Researcher: A proline at the start of a helix, with a leucine beside it, marks this site on the tail assembly protein. The starting design is a 78-residue minibinder.

Target: MSRHDEPQDQPRIFMRHARKLGYCKNGSERLAERFGITFEQFLREGYPVAEAVKSANPLLRKAAAVAQQEWDEAHAHGK

Starting design: SAEARRIFLDLSETLELLRDMATDYLNAPEGDPEAASAELTRRNLREMKPDFEAAGPEALALYDRYARRIRRTIRLKQ

Here is the predicted structure of the unmutated complex.
């Protein structure tokens, strides 16, 4: 899956962010079900940081922070 | 309250994620750079304990139960 096909409307968590923090495929599949999406949809579209930060789950909040930082770095000169 | 219940459920999700990481570490081929790391799993477990302490004695009891199981799972491979 190319990053060119990813939604770019807002910061989103993708598997690369979870993997960077040591999270596994099985744990990420569980979170996708909690979000009401399939794991395939999570891999393709990611999950919005704005929704993730509503949870008290510390691992999800860490992944959201990584995703937010990637977004901020990508948009630092364009904003 | 509904808010306290929601926080408790979110925290239990976290413990299930860590259990899945530990299981993934146990089942991974030795030396697999893409497998879950025992060190990162232990670090994540240690760093989240204050969130459970803050949520109250029921949350902390759940944390302690999962933590024993998670540490045991990691030790099976080491």
């Amino acid at each position: 899956m190319s990053r060119h096909d990813e939604p770019q409307d807002q910061p989103r968590i993708f598997m690369r962010h979870a993997r960077k923090l040591g999270y596994c495929k099985n744990g990420s599949e569980r979170l996708a079900e909690r979000f009401g999406i399939t794991f395939e949809q999570f891999l393709r579209e990611g999950y919005p940081v704005a929704e993730a930060v509503k949870s008290a789950n510390p691992l999800l909040r860490k992944a959201a922070a990584v995703a937010q930082q990637e977004w901020d770095e990508a948009h630092a000169h364009g904003k | 309250s509904a808010e306290a219940r929601r926080i408790f459920l979110d925290l239990s999700e976290t413990l299930e994620l860590l259990r899945d990481m530990a299981t993934d570490y146990l089942n991974a081929p030795e030396g697999d750079p893409e497998a879950a790391s025992a060190e990162l799993t232990r670090r994540n477990l240690r760093e989240m304990k204050p969130d459970f302490e803050a949520a109250g004695p029921e949350a902390l009891a759940l944390y302690d139960r999962y933590a024993r199981r998670i540490r045991r799972t990691i030790r099976l491979k080491q």

Modeller: All structures and binding effects here are computed, not measured.

Researcher: Binder Met48, in helix 2, rests on that pair, target Pro58 and Leu59. What does p.Met48Glu do?

Modeller: The variant is expected to be a much weaker binder, with no reliable pose. This nonpolar patch probably cannot compensate for burying a charge.

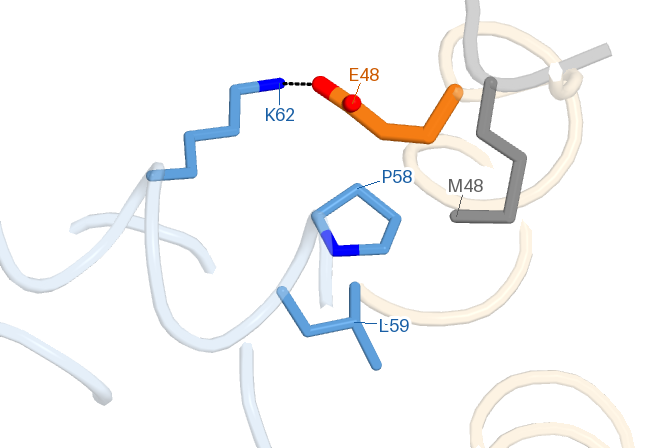
The p.Met48Glu mutation beside target Pro58, Leu59 and Lys62, with the old side chain gray, the new orange and target residues blue. Throughout, dashed lines are the polar contacts of just the one model drawn; the text counts only contacts that most of the models share.

Researcher: In helix 1, Leu11 also touches target Pro58. What about p.Leu11Gly?

Modeller: Far weaker binding is predicted, and the placement is uncertain. Glycine offers the proline no side chain and may loosen the helix.

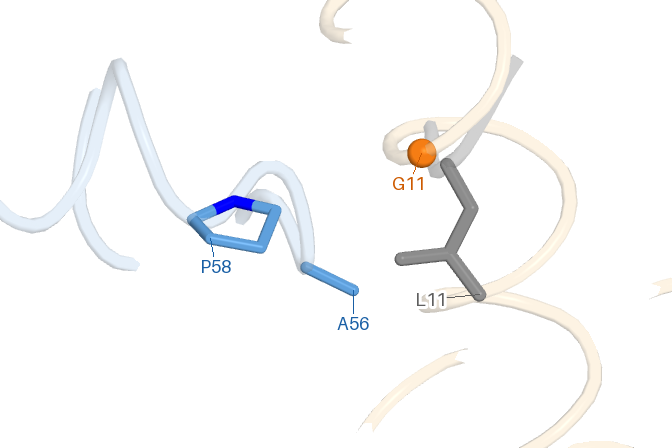
The p.Leu11Gly variant laid onto the earlier pose, near target Ala56 and Pro58.

Researcher: And p.Glu13Gln/p.Leu18Phe/p.Asp51Thr? Glu13 forms a salt bridge with target Arg34, while Leu18 and Asp51 meet target Leu59 and Pro58, respectively.

Modeller: Expected binding is about the same, so the start stays. Each position keeps its partner, with Gln13 hydrogen-bonding to Arg34, which may explain the tolerance.

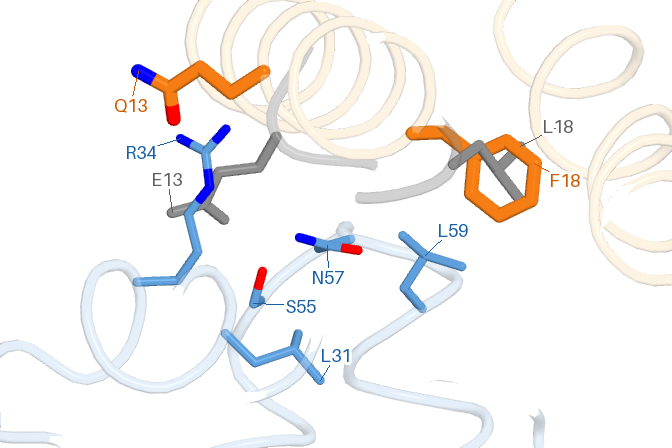
The p.Glu13Gln/p.Leu18Phe mutations near target Arg34 and Leu59.

Researcher: How about p.Leu11Tyr/p.Leu17Ala? Leu11 lies on target Pro58, and Leu17 on target Gly27, Leu31 and Leu59.

Modeller: That is expected to be a weaker binder, without a dependable pose. Tyrosine may crowd the proline, or alanine may leave a gap.

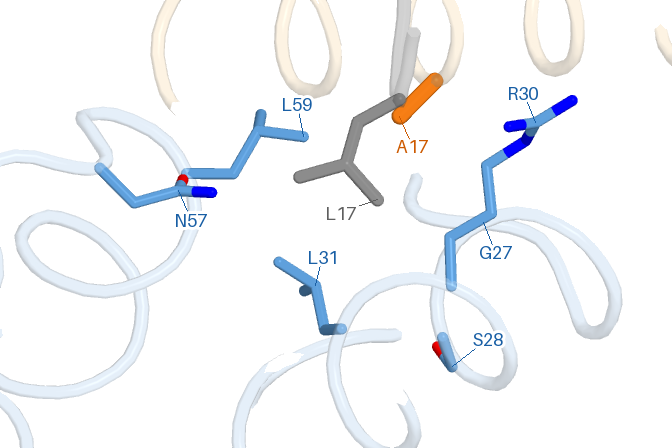
The p.Leu17Ala mutation facing target Gly27, Leu31 and Leu59.

Researcher: Binder Asn44 sits against target Leu59. What follows from p.Asn44Lys?

Modeller: Predicted binding weakens, and the new contacts are uncertain. Nearby target Lys62 might repel the added positive charge.

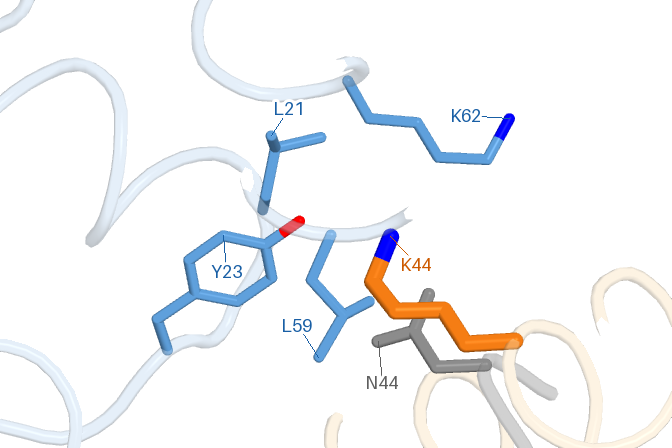
The p.Asn44Lys mutation near target Leu59 and Lys62.

Researcher: Binder Thr14 hydrogen-bonds to target Asn57 and nestles against it, Pro58 and Leu59. What of p.Thr14Gln?

Modeller: A much weaker binder is expected, with no clear docking arrangement. Glutamine is probably too long for such a close approach.

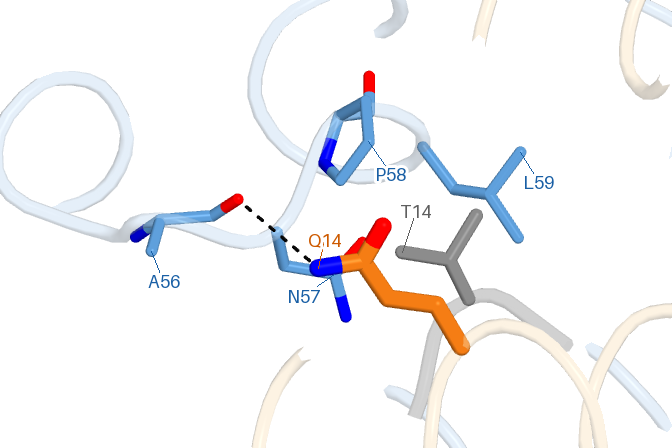
The p.Thr14Gln mutation beside target Asn57, Pro58 and Leu59.

Researcher: And p.Thr14Ser, against those same residues?

Modeller: This is expected to be a much stronger binder and becomes the best design so far. Ser14 keeps target Pro58 and Leu59 but loses Asn57, which binder Asp10 now touches. Shedding a methyl group may let the helix settle more comfortably, even at the cost of a hydrogen bond.

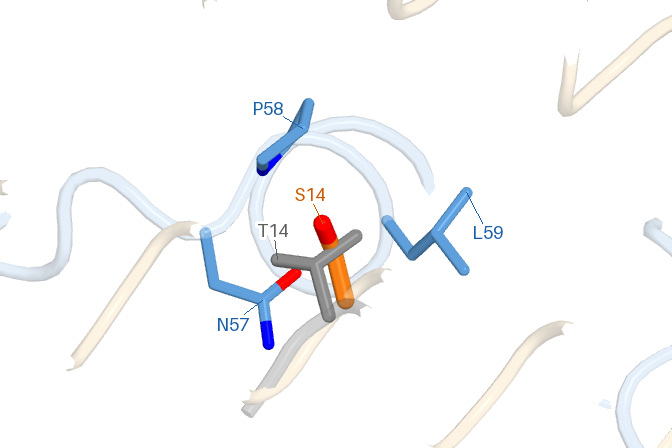
The p.Thr14Ser mutation beside target Asn57, Pro58 and Leu59.

Researcher: With Ser14 carried forward, what about p.Asp10Leu/p.Glu16Lys? Asp10 hydrogen-bonds to target Ser55 and the Ala56 backbone, and touches Asn57. Binder Glu16 has no consistent partner here.

Modeller: Modelled binding is far weaker. Leu10 keeps only target Ala56, and Lys16 grazes target Arg30. Lost hydrogen bonds and charge repulsion could both contribute.

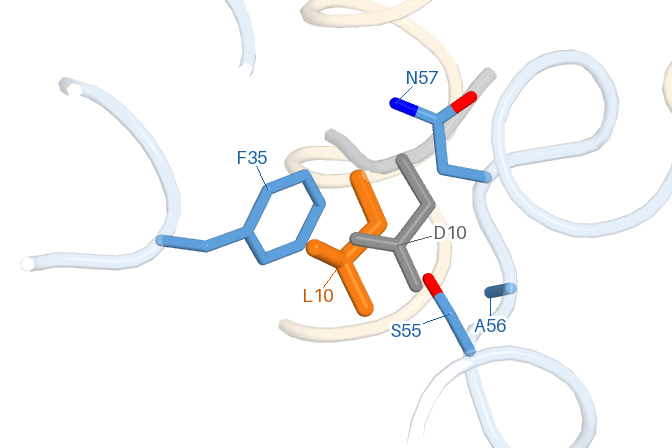
The p.Asp10Leu mutation near target Ser55, Ala56 and Asn57.

Researcher: Take p.Leu17Ile/p.Met48Ile. Both original residues touch target Leu59, and Met48 also covers target Pro58.

Modeller: The pair is expected to make a stronger binder, now the best design so far. Ile48 keeps both partners, while Ile17 adds target Gly27 and Leu31. Branched side chains may fit more snugly, though neither mutation can be credited alone.

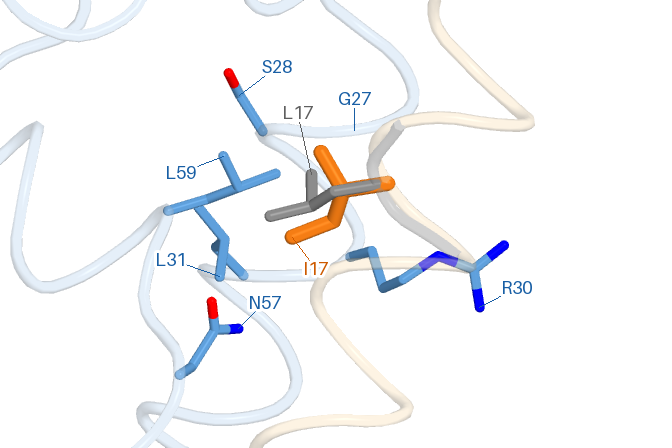
The p.Leu17Ile mutation facing target Gly27, Leu31 and Leu59.

Researcher: With both isoleucines kept, what does p.Leu40Phe/p.Phe52Trp do? Leu40 touches target Gly22, and Phe52 has no stable target contact.

Modeller: It is expected to bind more weakly. Phe40 adds target Leu21 and Trp52 stays unengaged, but binder Leu11 and Met21 lose target Pro58 and Gly22, respectively. The extra bulk may shift the helices.

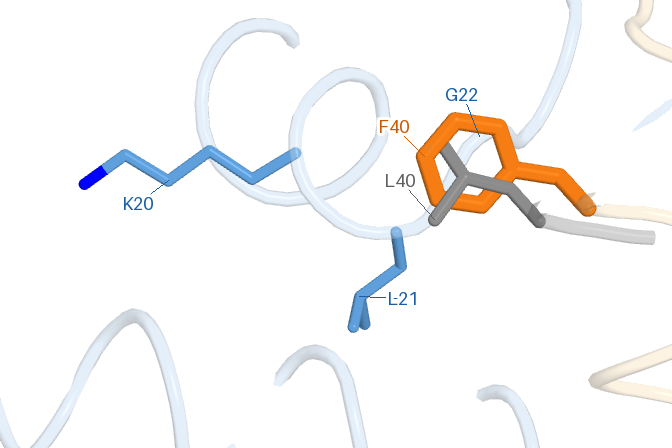
The p.Leu40Phe mutation beside target Leu21 and Gly22.

Researcher: What about p.Leu11Trp/p.Ser14Gln? Both positions lean on target Pro58, and Ser14 on target Leu59 too.

Modeller: The prediction is a much weaker binder that cannot be placed reliably. Crowding seems likely, given how glutamine fares alone at position 14.

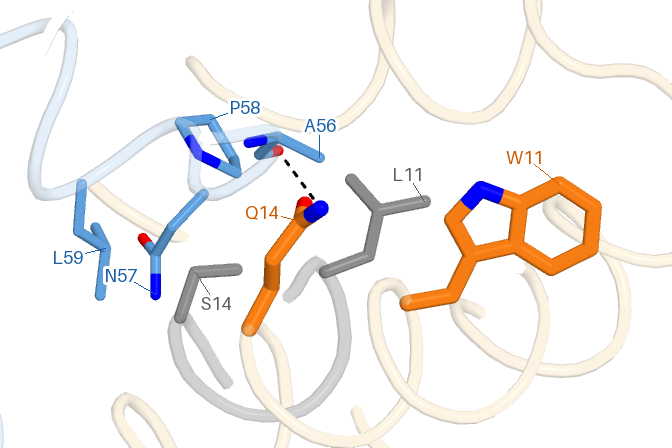
The p.Leu11Trp/p.Ser14Gln mutations around target Pro58 and Leu59.

Researcher: And p.Ser14Tyr/p.Asp20Tyr/p.Asp24Met? Ser14 faces that same pair, Asp20 forms a salt bridge with target Arg30, and Asp24 touches target Cys24.

Modeller: Expected binding falls sharply, leaving no trustworthy pose. Tyr14 probably cannot fit and Tyr20 lacks the charge for a salt bridge, but the effects cannot be separated.

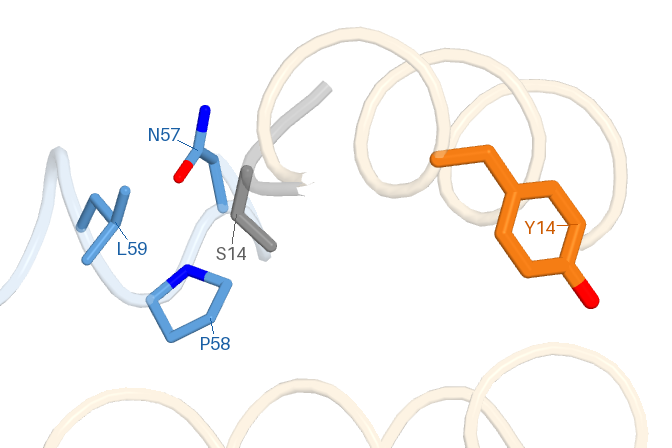
The p.Ser14Tyr mutation laid onto the earlier pose, beside target Asn57, Pro58 and Leu59.

Researcher: Binder Leu9 makes no lasting contact with the target. Does p.Leu9Glu matter?

Modeller: Predicted binding is essentially unchanged, and the variant is set aside. Glu9 finds no partner either, probably because it points away from the site.

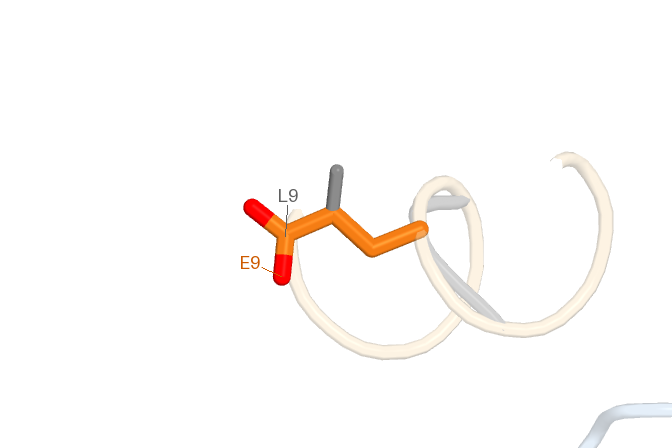
The p.Leu9Glu mutation, with no target residue close enough to draw.

Researcher: Consider p.Asp10Asn/p.Leu18Tyr/p.Glu47Met. In this design Asp10 holds the target's Ser55 to Asn57 loop and pairs with its Arg34. Leu18 touches target Leu59, and Glu47 pairs with target Lys62.

Modeller: This is expected to be a far weaker binder. Asn10 retains only target Ala56, Tyr18 adds target Tyr23, and Met47 meets Lys62 through packing and a backbone hydrogen bond. Losing the salt bridges and loop hydrogen bonds may outweigh those gains.

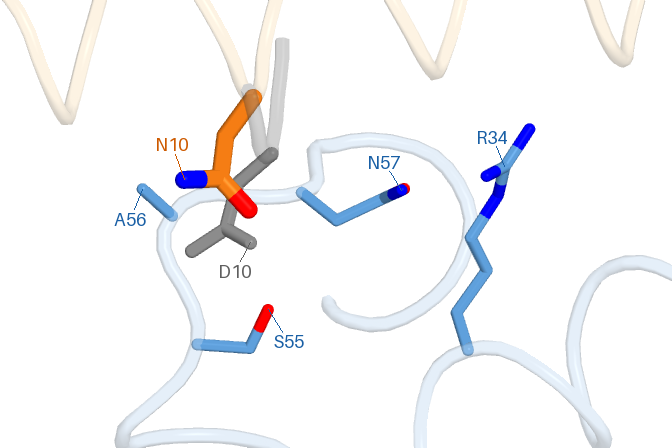
The p.Asp10Asn mutation near target Arg34, Ser55 and Ala56.

Researcher: How does p.Asp10Ser/p.Glu34Lys/p.Phe52Asn fare? Asp10 has those same partners, Glu34 in the binder's loop pairs with target Arg19, and Phe52 has no regular target partner.

Modeller: Much weaker binding is predicted. Ser10 touches only target Ala56, and neither Lys34 nor Asn52 engages the target. Lost polar contacts may be responsible, or removing the phenylalanine may unsettle the binder's fold.

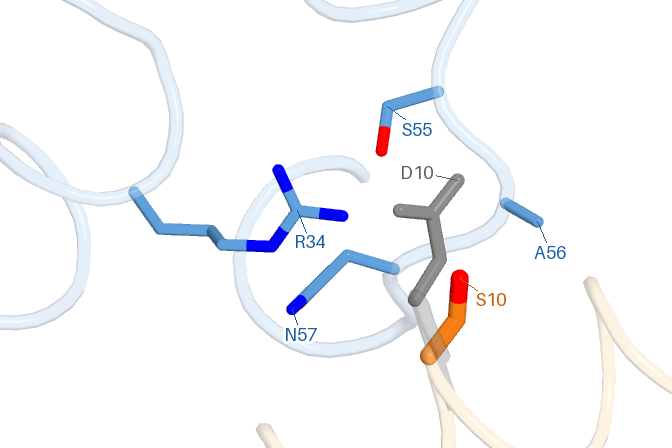
The p.Asp10Ser mutation near target Arg34, Ser55 and Ala56.

Researcher: What of p.Ser14Gln/p.Asp20Glu, where Ser14 meets target Pro58 and Leu59, and Asp20 pairs with target Arg30?

Modeller: A far weaker binder is expected. Glu20 keeps the salt bridge, and Gln14 even hydrogen-bonds to target Asn57 and the Leu59 backbone. However, binder Asp10 loses its bond to the target's Ala56 backbone, and binder Glu13 its bond to Asn57. Glutamine may make room by displacing its neighbours.

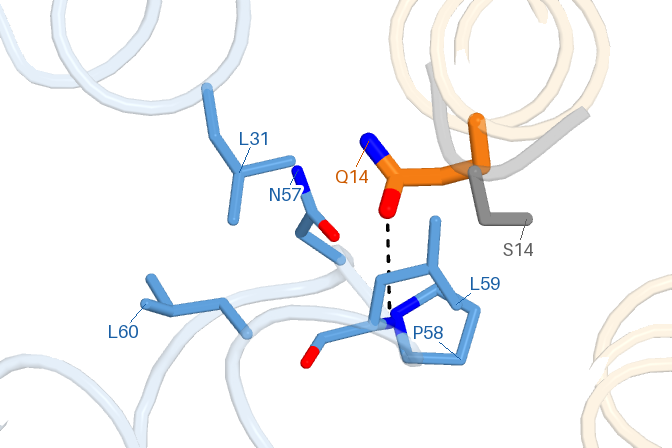
The p.Ser14Gln mutation among target Asn57, Pro58 and Leu59.

Researcher: Binder Ile17 lies against target Gly27, Leu31 and Leu59. What happens with p.Ile17Phe?

Modeller: Computed binding stays about level, so isoleucine remains. The ring trades target Gly27 for Tyr23 and Arg30, while binder Asp10 loses its salt bridge. Gains and losses may cancel.

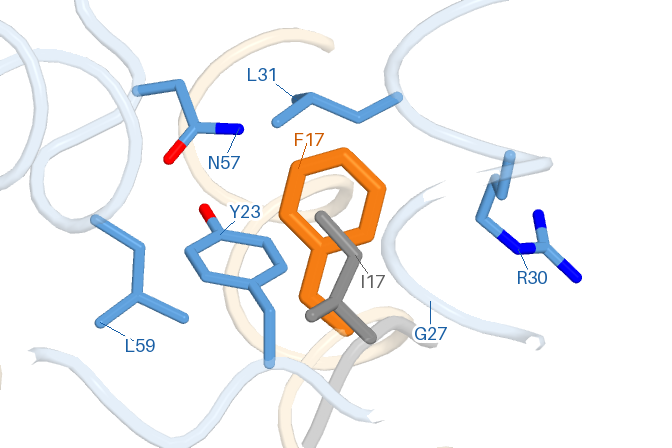
The p.Ile17Phe mutation among target Tyr23, Arg30, Leu31 and Leu59.

Researcher: And p.Asp10Gly/p.Ser14Ala/p.Arg42Leu? Asp10 holds the target's loop and Arg34, Ser14 meets target Pro58 and Leu59, and Arg42 has no persistent target contact.

Modeller: It is expected to bind about equally well and is not carried forward. Gly10 only brushes the loop, Ala14 keeps both partners, and Leu42 stays unengaged. Alanine seems to fit, but the contacts do not explain why losing Asp10 is tolerated here.

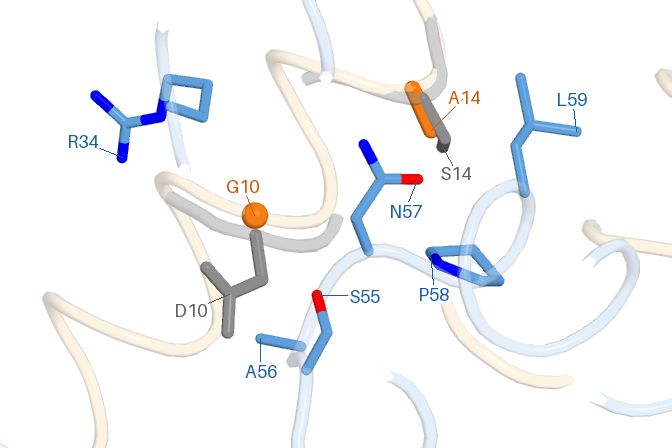
The p.Asp10Gly/p.Ser14Ala mutations along target Ser55 to Leu59.

Researcher: What about p.Leu9Glu/p.Asp10Gln/p.Ile17Leu? Leu9 is off the interface, Asp10 holds that loop and target Arg34, and Ile17 touches target Gly27, Leu31 and Leu59.

Modeller: This variant is expected to be a stronger binder and is kept. Gln10 loses the salt bridge but still lies against target Ser55 and Ala56, hydrogen-bonding to the latter's backbone. Leu17 exchanges target Leu31 for Tyr23, and Glu9 has no partner. Since p.Leu9Glu alone changes little, the gain probably involves position 10, position 17 or both.

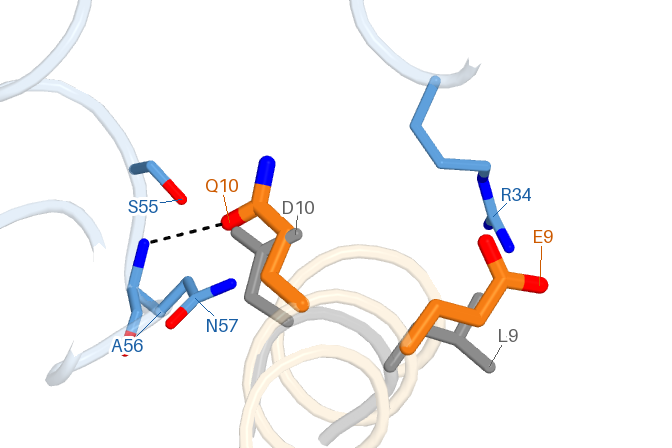
The p.Leu9Glu/p.Asp10Gln mutations, with target Arg34, Ser55 and Ala56.

Researcher: Which design is best overall?

Modeller: That one, which differs from the start by p.Leu9Glu/p.Asp10Gln/p.Thr14Ser/p.Met48Ile. It is expected to be a much stronger binder than the start, with a confidently predicted interface.

Final design: SAEARRIFEQLSESLELLRDMATDYLNAPEGDPEAASAELTRRNLREIKPDFEAAGPEALALYDRYARRIRRTIRLKQ

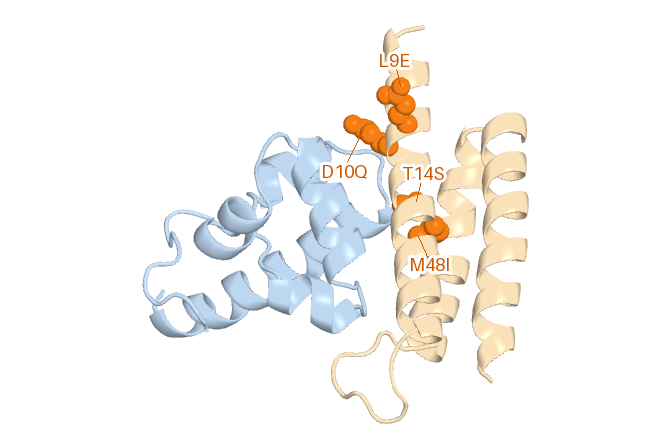
The final complex, with the target pale blue, the binder pale orange and side chains that differ from the start as orange spheres.

Researcher: So what does this target want from a binder?

Modeller: The predictions favor a small residue at binder position 14 against target Pro58 and Leu59, with serine best supported. Nonpolar side chains surround it: leucine at 11 and 18, isoleucine at 48, and leucine, isoleucine or phenylalanine at 17. At position 10 they favor glutamine or aspartate reaching the target's Ala56 backbone, although that evidence comes from combined mutations. Around the edge, binder Glu13, Asp20 and Glu47 complement target Arg34, Arg30 and Lys62, respectively.

They disfavor long or bulky residues at binder position 14, glycine at 11, glutamate at 48 and lysine at 44. Additional contacts seem to be worth little if they disturb the close fit around the target's proline and leucine.